# Mutations in a minibinder against a bacterial DUF3077 domain-containing protein

The target was a bacterial DUF3077 domain-containing protein.

Target sequence: MSTRKNPPFSVDDSINDDNNPSSDLSTFQGCLKRIRDGEGSDGMLWPEENLSEGRRQSLARIDRAAVAILTAVEMLHAASRCESVATPNRHLDEGVVEGLFFACRELAELVCREVRPA

Starting binder: SEDREKLRRQAAVILKRSKGANEENRELTEAHVRVLTADPDDEEEREELQREWVELMSARFPGLSDRSIMRFVSAFAGLPS

This is the structural model for those sequences.
Amino acid sequence: MSTRKNPPFSVDDSINDDNNPSSDLSTFQGCLKRIRDGEGSDGMLWPEENLSEGRRQSLARIDRAAVAILTAVEMLHAASRCESVATPNRHLDEGVVEGLFFACRELAELVCREVRPA
Amino acid sequence: SEDREKLRRQAAVILKRSKGANEENRELTEAHVRVLTADPDDEEEREELQREWVELMSARFPGLSDRSIMRFVSAFAGLPS
């Protein structure tokens, strides 16, 4: 965990996640909420020196999108391998594959938009 | 709006490309479509639909971690509606 402590432990001296109002990471809803609260793919705010809040949020969205694309590509790779070695009843449906391609395209377009400052 | 219409068109293409695949694949396709067409203002419904999609993805891709699948579903469903 990052140790950005300019002042000593202040009001956020909740040493661990025990008292943190952040998401309960043992549940899907908790994990989803933590991801959506503007952190990057690792659940941490972007380290910044001279970045505006809006720019840090854009970089966090880019990071999350990149990890999502990686996962989608892993699924597509498995689907391609499965078509070459498995029986047809274990192949991924063409609709599922099409959905993964759409997801990759949408996430990549998001990255292209967010990389540019306006 | 325009982003919602785009997602609806994607959902239609996904369903059209779904052949007479086995029931597992159809369930996965339908879970994806439900997420694409969910009311963006109903956060509770969206979260439930995403959870169902993650569960079906995990069953279909047992080599991927639940964390990886959950991150994918969360990032994709966070696209502009």
């Amino acid at each position: 965990m990052s140790t950005r402590k300019n002042p000593p432990f202040s009001v956020d001296d909740s040493i661990n996640d025990d008292n943190n109002p952040s998401s309960d990471l043992s549940t899907f809803q908790g994990c989803l909420k933590r991801i959506r609260d503007g952190e990057g793919s690792d659940g941490m705010l972007w380290p910044e020196e001279n970045l505006s809040e809006g720019r840090r949020q854009s970089l966090a969205r880019i990071d999350r999108a990149a990890v999502a694309i990686l996962t989608a590509v892993e699924m597509l790779h498995a689907a391609s391998r499965c078509e070459s070695v498995a029986t047809p009843n274990r192949h991924l449906d063409e609709g599922v594959v099409e959905g993964l391609f759409f997801a990759c395209r949408e996430l990549a377009e998001l990255v292209c938009r967010e990389v540019r400052p306006a | 709006s325009e982003d919602r219409e785009k997602l609806r068109r994607q959902a239609a293409v996904i369903l059209k490309r779904s052949k007479g695949a086995n029931e597992e694949n159809r369930e996965l396709t339908e879970a994806h479509v439900r997420v694409l067409t969910a009311d963006p203002d109903d956060e509770e419904e969206r979260e439930e639909l995403q959870r169902e999609w993650v569960e079906l993805m995990s069953a279909r891709f047992p080599g991927l971690s639940d964390r990886s699948i959950m991150r994918f579903v969360s990032a994709f469903a966070g696209l502009p509606s």

Every structure and outcome here reflects how a prediction model saw the interface, and none was measured in a laboratory.

## E47F+R71A

The starting binder was the first template, the best design so far against which a mutant was judged. Its Glu47 lay against target Gln29 and Leu32, and its Arg71 hydrogen-bonded to the backbone of target Ser41. With E47F+R71A, the modelled interaction stayed about the same. Phe47 added target Arg36 to its neighbours, while Ala71 only grazed the target. A gain and a loss could have cancelled.

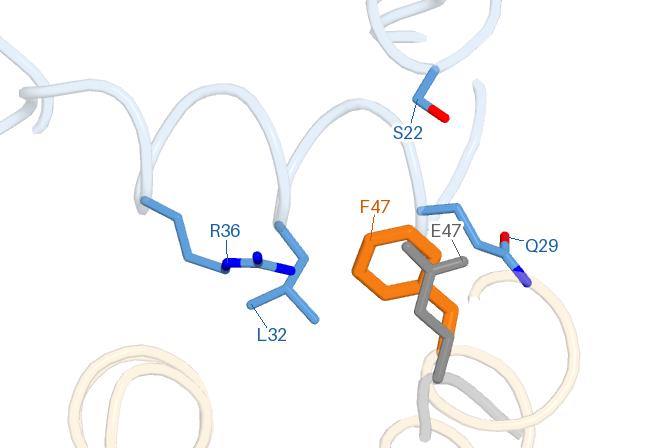
E47F beside target Gln29, Leu32 and Arg36, with the old side chain gray, the new one orange and target residues blue. Throughout, dashed lines are the polar contacts of just the one model drawn; the text follows the consensus of the predictions, so the two can differ.

## N25L

Binder Asn25, on helix 2, hydrogen-bonded to the backbone of target His91 and touched Asp93. N25L came out behind in the prediction, with no reliable placement of the binder. Leucine is similar in size but has no polar group, so the lost hydrogen bond was the likely cost.

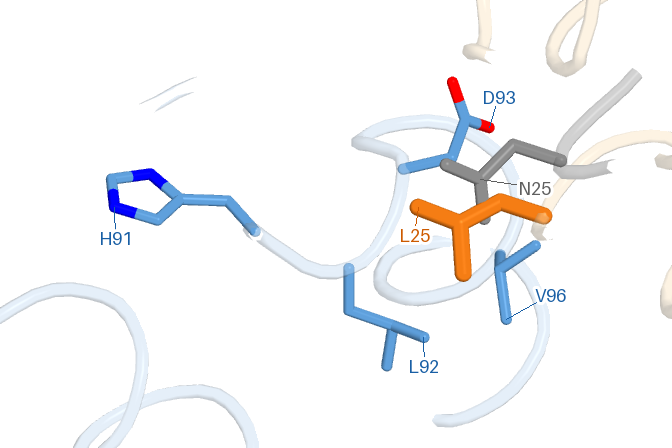
N25L with target His91, Leu92, Asp93 and Val96.

## R60E

R60E reversed the charge of a helix 3 arginine that bonded to the backbone of target Arg90 and His91 and rested on Leu92. The prediction hardly moved. Glu60 kept only the Leu92 contact, and binder Asn25 gained a bond to the backbone of target Asp93. The arginine's hydrogen bonds seemed dispensable.

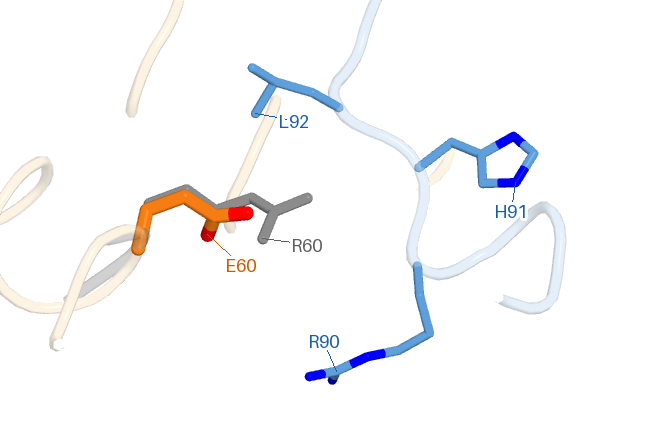
R60E beside target Arg90, His91 and Leu92.

## I14N

On binder helix 1, Ile14 covered target Gly95, Gly99 and Phe102. The modelled interaction got weaker with I14N, and no dependable pose emerged. Glycines leave a helix face open to close nonpolar packing, and an amide probably paid to shed its water there without finding a partner.

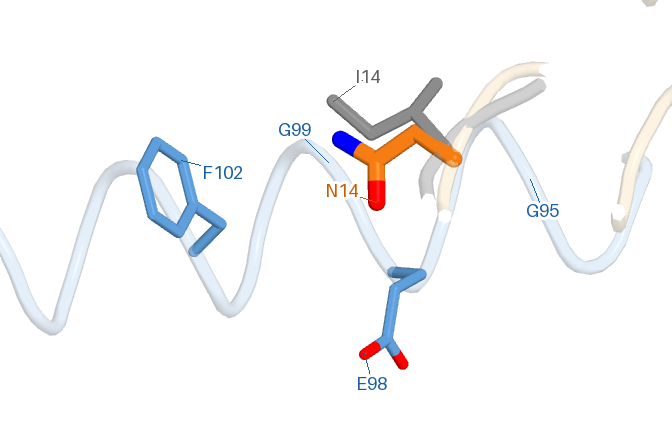
I14N facing target Gly95, Gly99 and Phe102.

## R17H+F61V

Binder Arg17 lay along target Glu94 and formed a salt bridge with Glu98, while binder Phe61, in a loop, sat on target Met75 and Leu92. R17H+F61V fell behind in the prediction. The mutant could not be placed confidently, and either the reduced charge or the smaller hydrophobic surface could have been responsible.

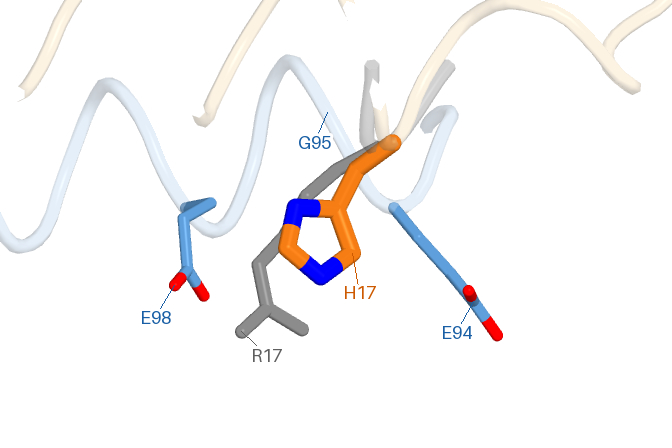
R17H near target Glu94, Gly95 and Glu98.

## R17Y+L79Q

R17Y+L79Q replaced the same salt-bridging arginine along with Leu79, which touched target Glu106 from binder helix 4. The result was a weaker modelled interaction. With the new contacts uncertain, the effect of the aromatic ring could not be separated from that of the polar glutamine.

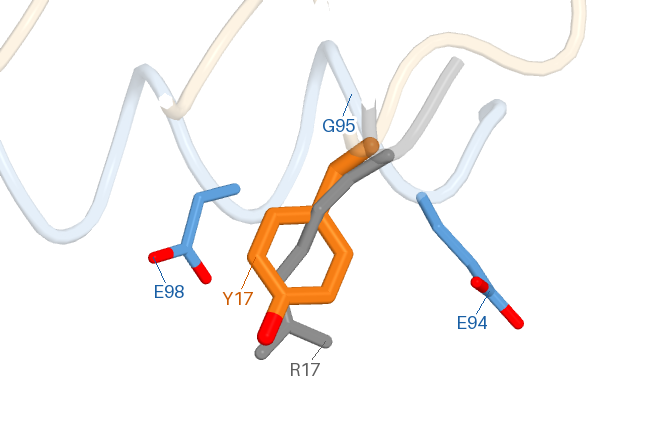
R17Y near target Glu94, Gly95 and Glu98.

## F61N+R71F

F61N+R71F changed the binder ring lying on target Met75 and Leu92 and the arginine bonded to target Ser41. This pair came out behind in the prediction and gave no trustworthy pose. It put a polar group at a greasy patch and a nonpolar ring at a hydrogen-bonding site, both plausible mismatches.

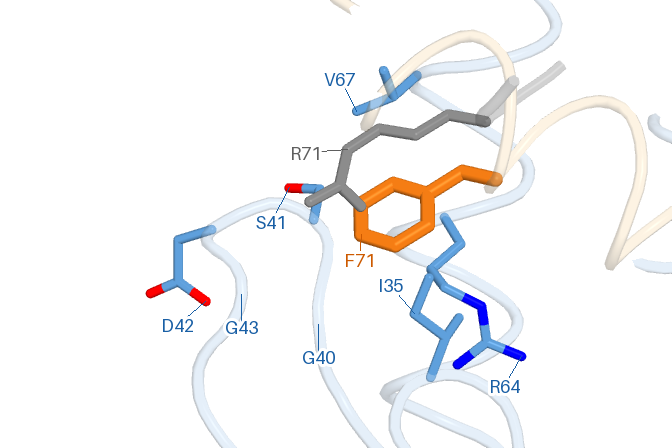
R71F among target Ile35, Ser41, Arg64 and Val67.

## R71N

R71N alone shortened the helix 4 side chain that reached the backbone of target Ser41. The modelled interaction got far stronger, and this mutant became the template. Asn71 kept the hydrogen bond and also packed against target Arg64, which gained a bond from binder Ser74. Removing a positive charge near Arg64 probably helped. Since alanine had brought no gain alongside E47F, keeping a short polar group may have mattered too.

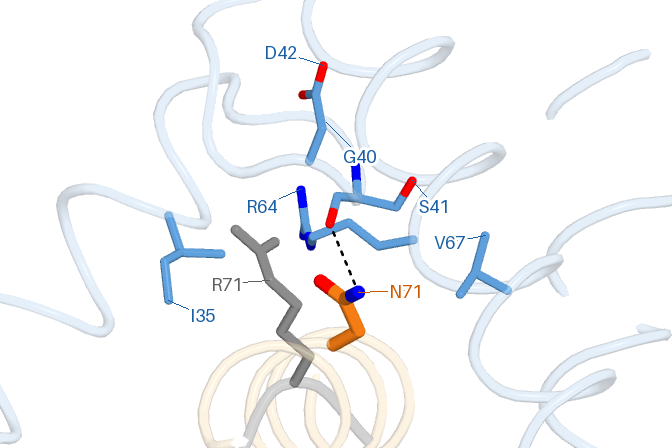
R71N among target Ile35, Ser41, Arg64 and Val67.

## R51K+N71L

Binder Arg51 leaned on target Phe28, and the template's Asn71 bonded to target Ser41. R51K+N71L weakened the modelled interaction. Lys51 still met Phe28, while Leu71 touched target Ile35, Ser41 and Arg64 without a hydrogen bond. That made the leucine the likelier cause, although neither mutation was tested alone.

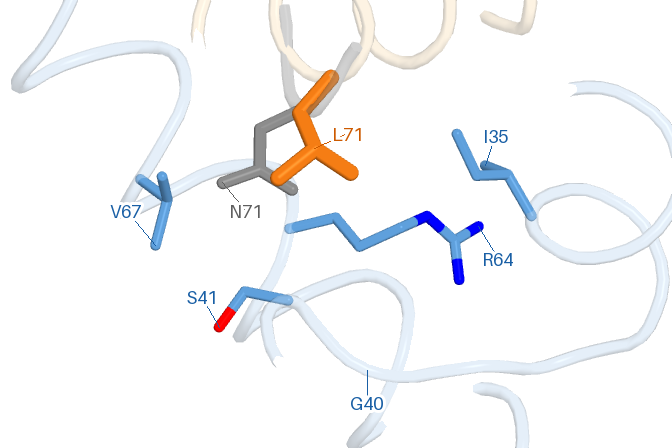
N71L with target Ile35, Ser41 and Arg64.

## V33A

Val33, on binder helix 2, had no lasting contact with the target. V33A finished level with the template in the prediction. Alanine made no steady contact either, and the shifts elsewhere had no apparent net effect.

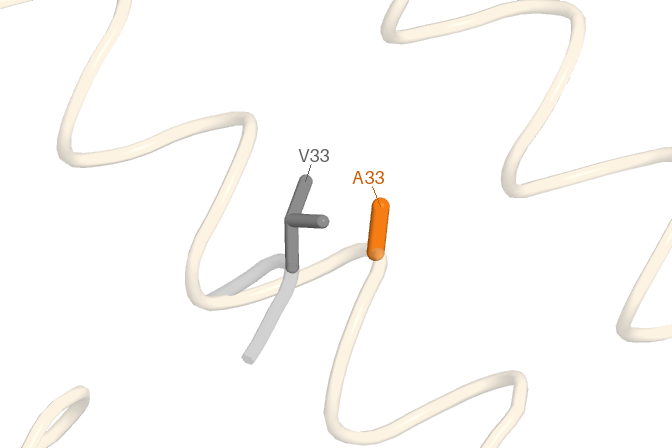
V33A, with no target residue close enough to draw.

## F61L+A75I

Binder Phe61 covered target Met75 and Leu92, and binder Ala75 touched target Ala65. F61L+A75I came out far behind in the prediction. Leu61 scarcely reached Met75, Ile75 pressed on target Leu107 and Leu110, and binder Asn71 lost its bond to target Ser41. Every mutant lacking Phe61 had now fared worse, which implicated the ring, though a β-branched isoleucine could also have disturbed helix 4.

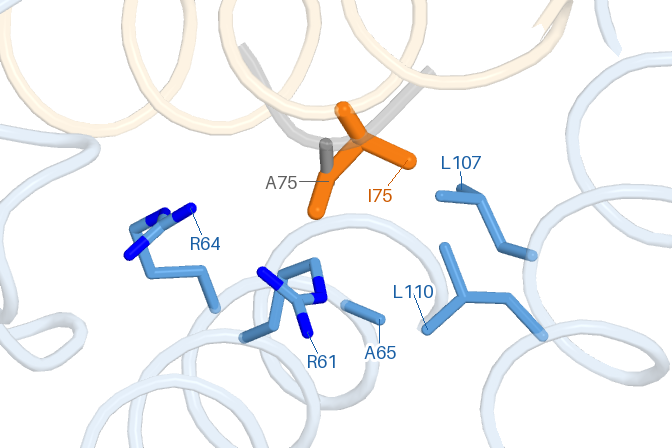
A75I beside target Ala65, Leu107 and Leu110.

## R17L+H32M

R17L+H32M replaced the binder arginine paired with target Glu98 and the histidine lying over target Gly99. The modelled interaction was essentially unchanged. Leu17 still ran along target Glu94 and Glu98, and Met32 covered Gly99. Aliphatic packing may therefore have counted for more than charge at position 17, unless methionine made up the difference.

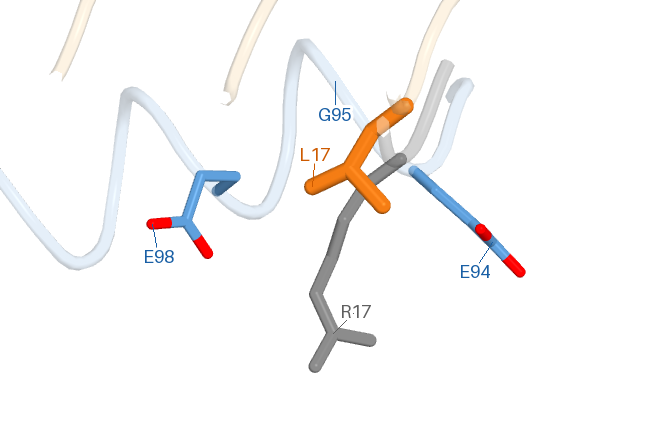
R17L alongside target Glu94, Gly95 and Glu98.

## F76V

Phe76, on binder helix 4, rested against target Ala103 and Glu106. F76V came out ahead in the prediction and joined R71N in the template. Val76 only brushed target Ala103 and Leu107. Elsewhere, binder Met57 and Met70 picked up target Met75 and Cys31, and binder Asn25 bonded to the backbone of target Asp93, though the bond from Asn71 to target Ser41 was lost. Removing bulk may have let the rest of the binder settle.

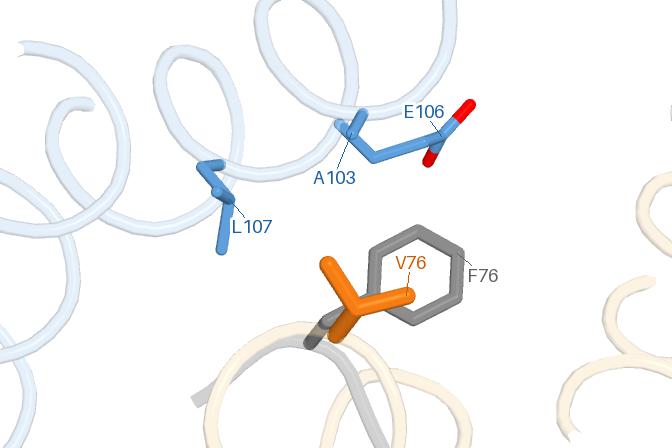
F76V facing target Ala103, Glu106 and Leu107.

## R17Y+H32Y

In this template, Arg17 formed salt bridges with target Glu94 and Glu98, and His32 sat over target Gly99. R17Y+H32Y made the modelled interaction far weaker. Tyr17 touched both glutamates without pairing their charges, Tyr32 bonded to the Gly99 backbone, and binder Asn25 lost its bond to target Asp93. Because uncharged leucine had been tolerated at 17, ring bulk at one or both sites seemed a better explanation than charge alone.

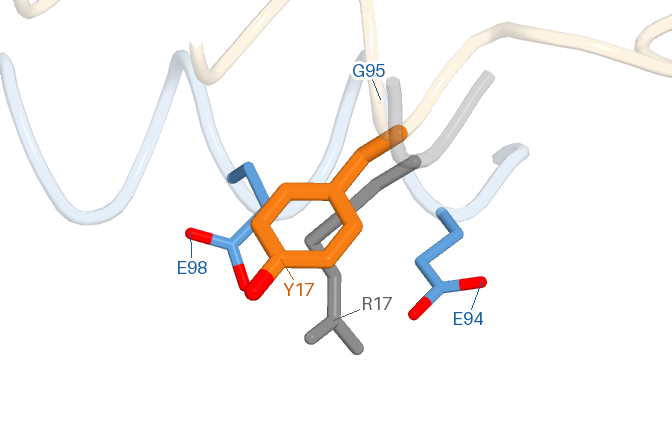
R17Y alongside target Glu94, Gly95 and Glu98.

## D3Q+T29A

Binder Asp3 had no steady target contact, whereas Thr29 lay against target Gly95 and Val96. With D3Q+T29A the modelled interaction got stronger, and both mutations entered the template. Gln3 just reached target Glu106, and Ala29 lightly touched Val96. These contacts did not explain the gain. Less negative charge near an acidic target helix, or alanine's preference for helices, might have contributed.

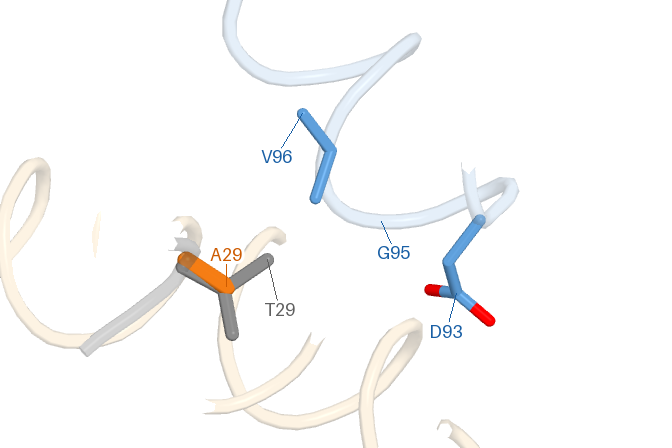
T29A near target Asp93, Gly95 and Val96.

## L64F

Leu64, in the binder loop before helix 4, contacted target Met75. L64F left the prediction about where it was. The ring spread onto target Thr71 and Glu74, but binder Phe72 lost contact with target Thr71 and Met75, so one ring apparently just took surface from another.

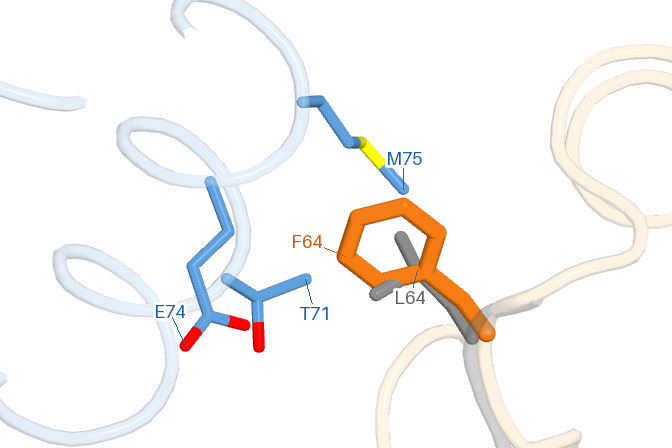
L64F with target Thr71, Glu74 and Met75.

## R17K

R17K kept the charge of the binder residue bridging target Glu94 and Glu98. The mutant came out neither ahead nor behind in the prediction. Lysine lay along both glutamates and paired only with Glu98, consistent with a site that accepted flexible, nonaromatic side chains.

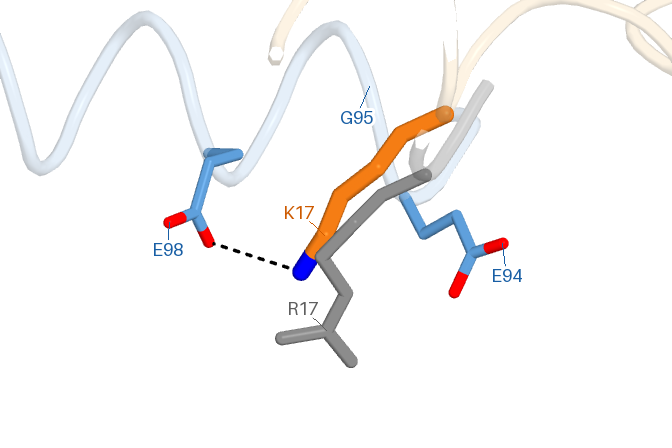
R17K beside target Glu94, Gly95 and Glu98.

## R51E

Binder Arg51 rested on target Phe28 from helix 3. After the charge reversal R51E, the modelled interaction held steady. Glutamate touched the same ring, suggesting that this contact relied on the side chain's methylene groups rather than its charged tip.

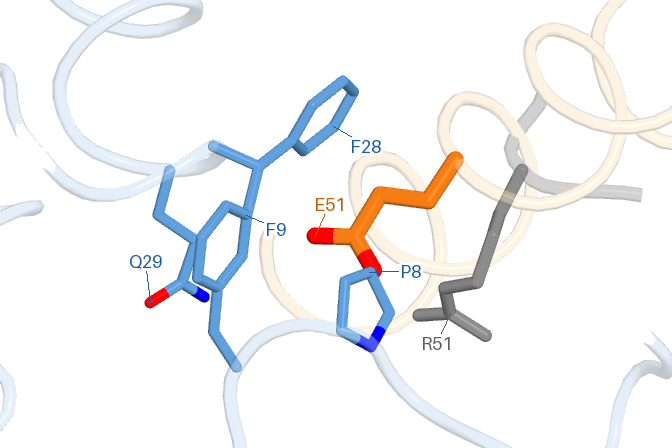
R51E near target Phe9, Phe28 and Gln29.

## A75L

By now, binder Ala75 only skimmed target Ala68 and Leu107. A75L tied with the template in the prediction and was not kept. Leucine reached target Arg64, Ala65 and Leu107, while binder Asn25 lost its bond to target Asp93. The site seemed to have spare room, which pointed further to Phe61 in F61L+A75I, although both the template and the side chain's branching differed.

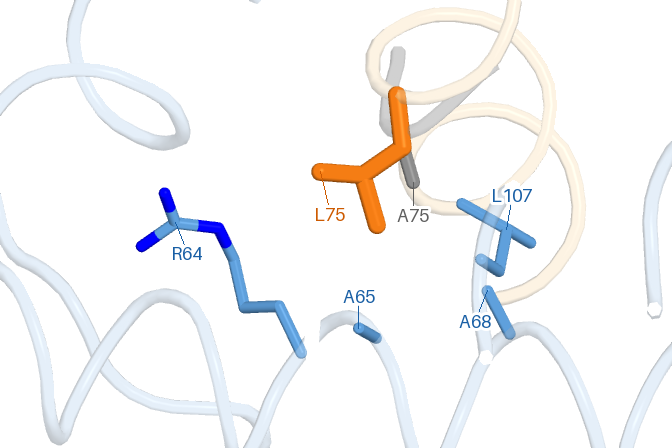
A75L among target Arg64, Ala65, Ala68 and Leu107.

## D3Q+T29A+R71N+F76V

The best design carried D3Q+T29A+R71N+F76V. It came out far ahead of the starting binder in the prediction, with a confidently modelled interface.

Final binder: SEQREKLRRQAAVILKRSKGANEENRELAEAHVRVLTADPDDEEEREELQREWVELMSARFPGLSDRSIMNFVSAVAGLPS

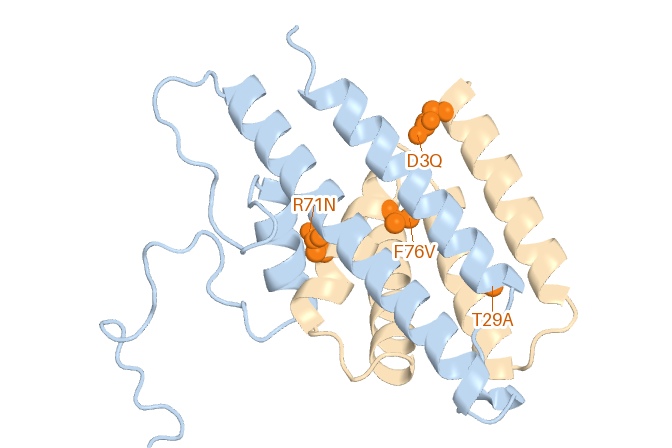
The final complex, with the target pale blue, the binder pale orange and side chains that differ from the start as orange spheres.

## What the predictions favored

The clearest preference was for a short, neutral, polar side chain at binder position 71, where asparagine finally bonded to the backbone of target Arg64. Single mutations also supported a hydrophobic Ile14 over target Gly99 and Phe102, a hydrogen-bonding Asn25 at the target loop from His91 to Asp93, and valine over the bulkier phenylalanine at 76.

Paired mutations suggested, less firmly, keeping Phe61 on target Met75 and Leu92 and a flexible side chain at 17 beside target Glu94 and Glu98. Gln3 and Ala29 were favored together but never separated. Binder Phe72, nestled among target Ala68, Met75, Leu100 and Ala103, looked like an anchor but was never mutated.

The predictions argued against a polar residue at binder position 14, leucine at 25 and, more tentatively, rings at 17 or large hydrophobic residues at 71. Extra bulk at 64 or 75 and charge reversal at 51 or 60 were tolerated but brought no predicted gain.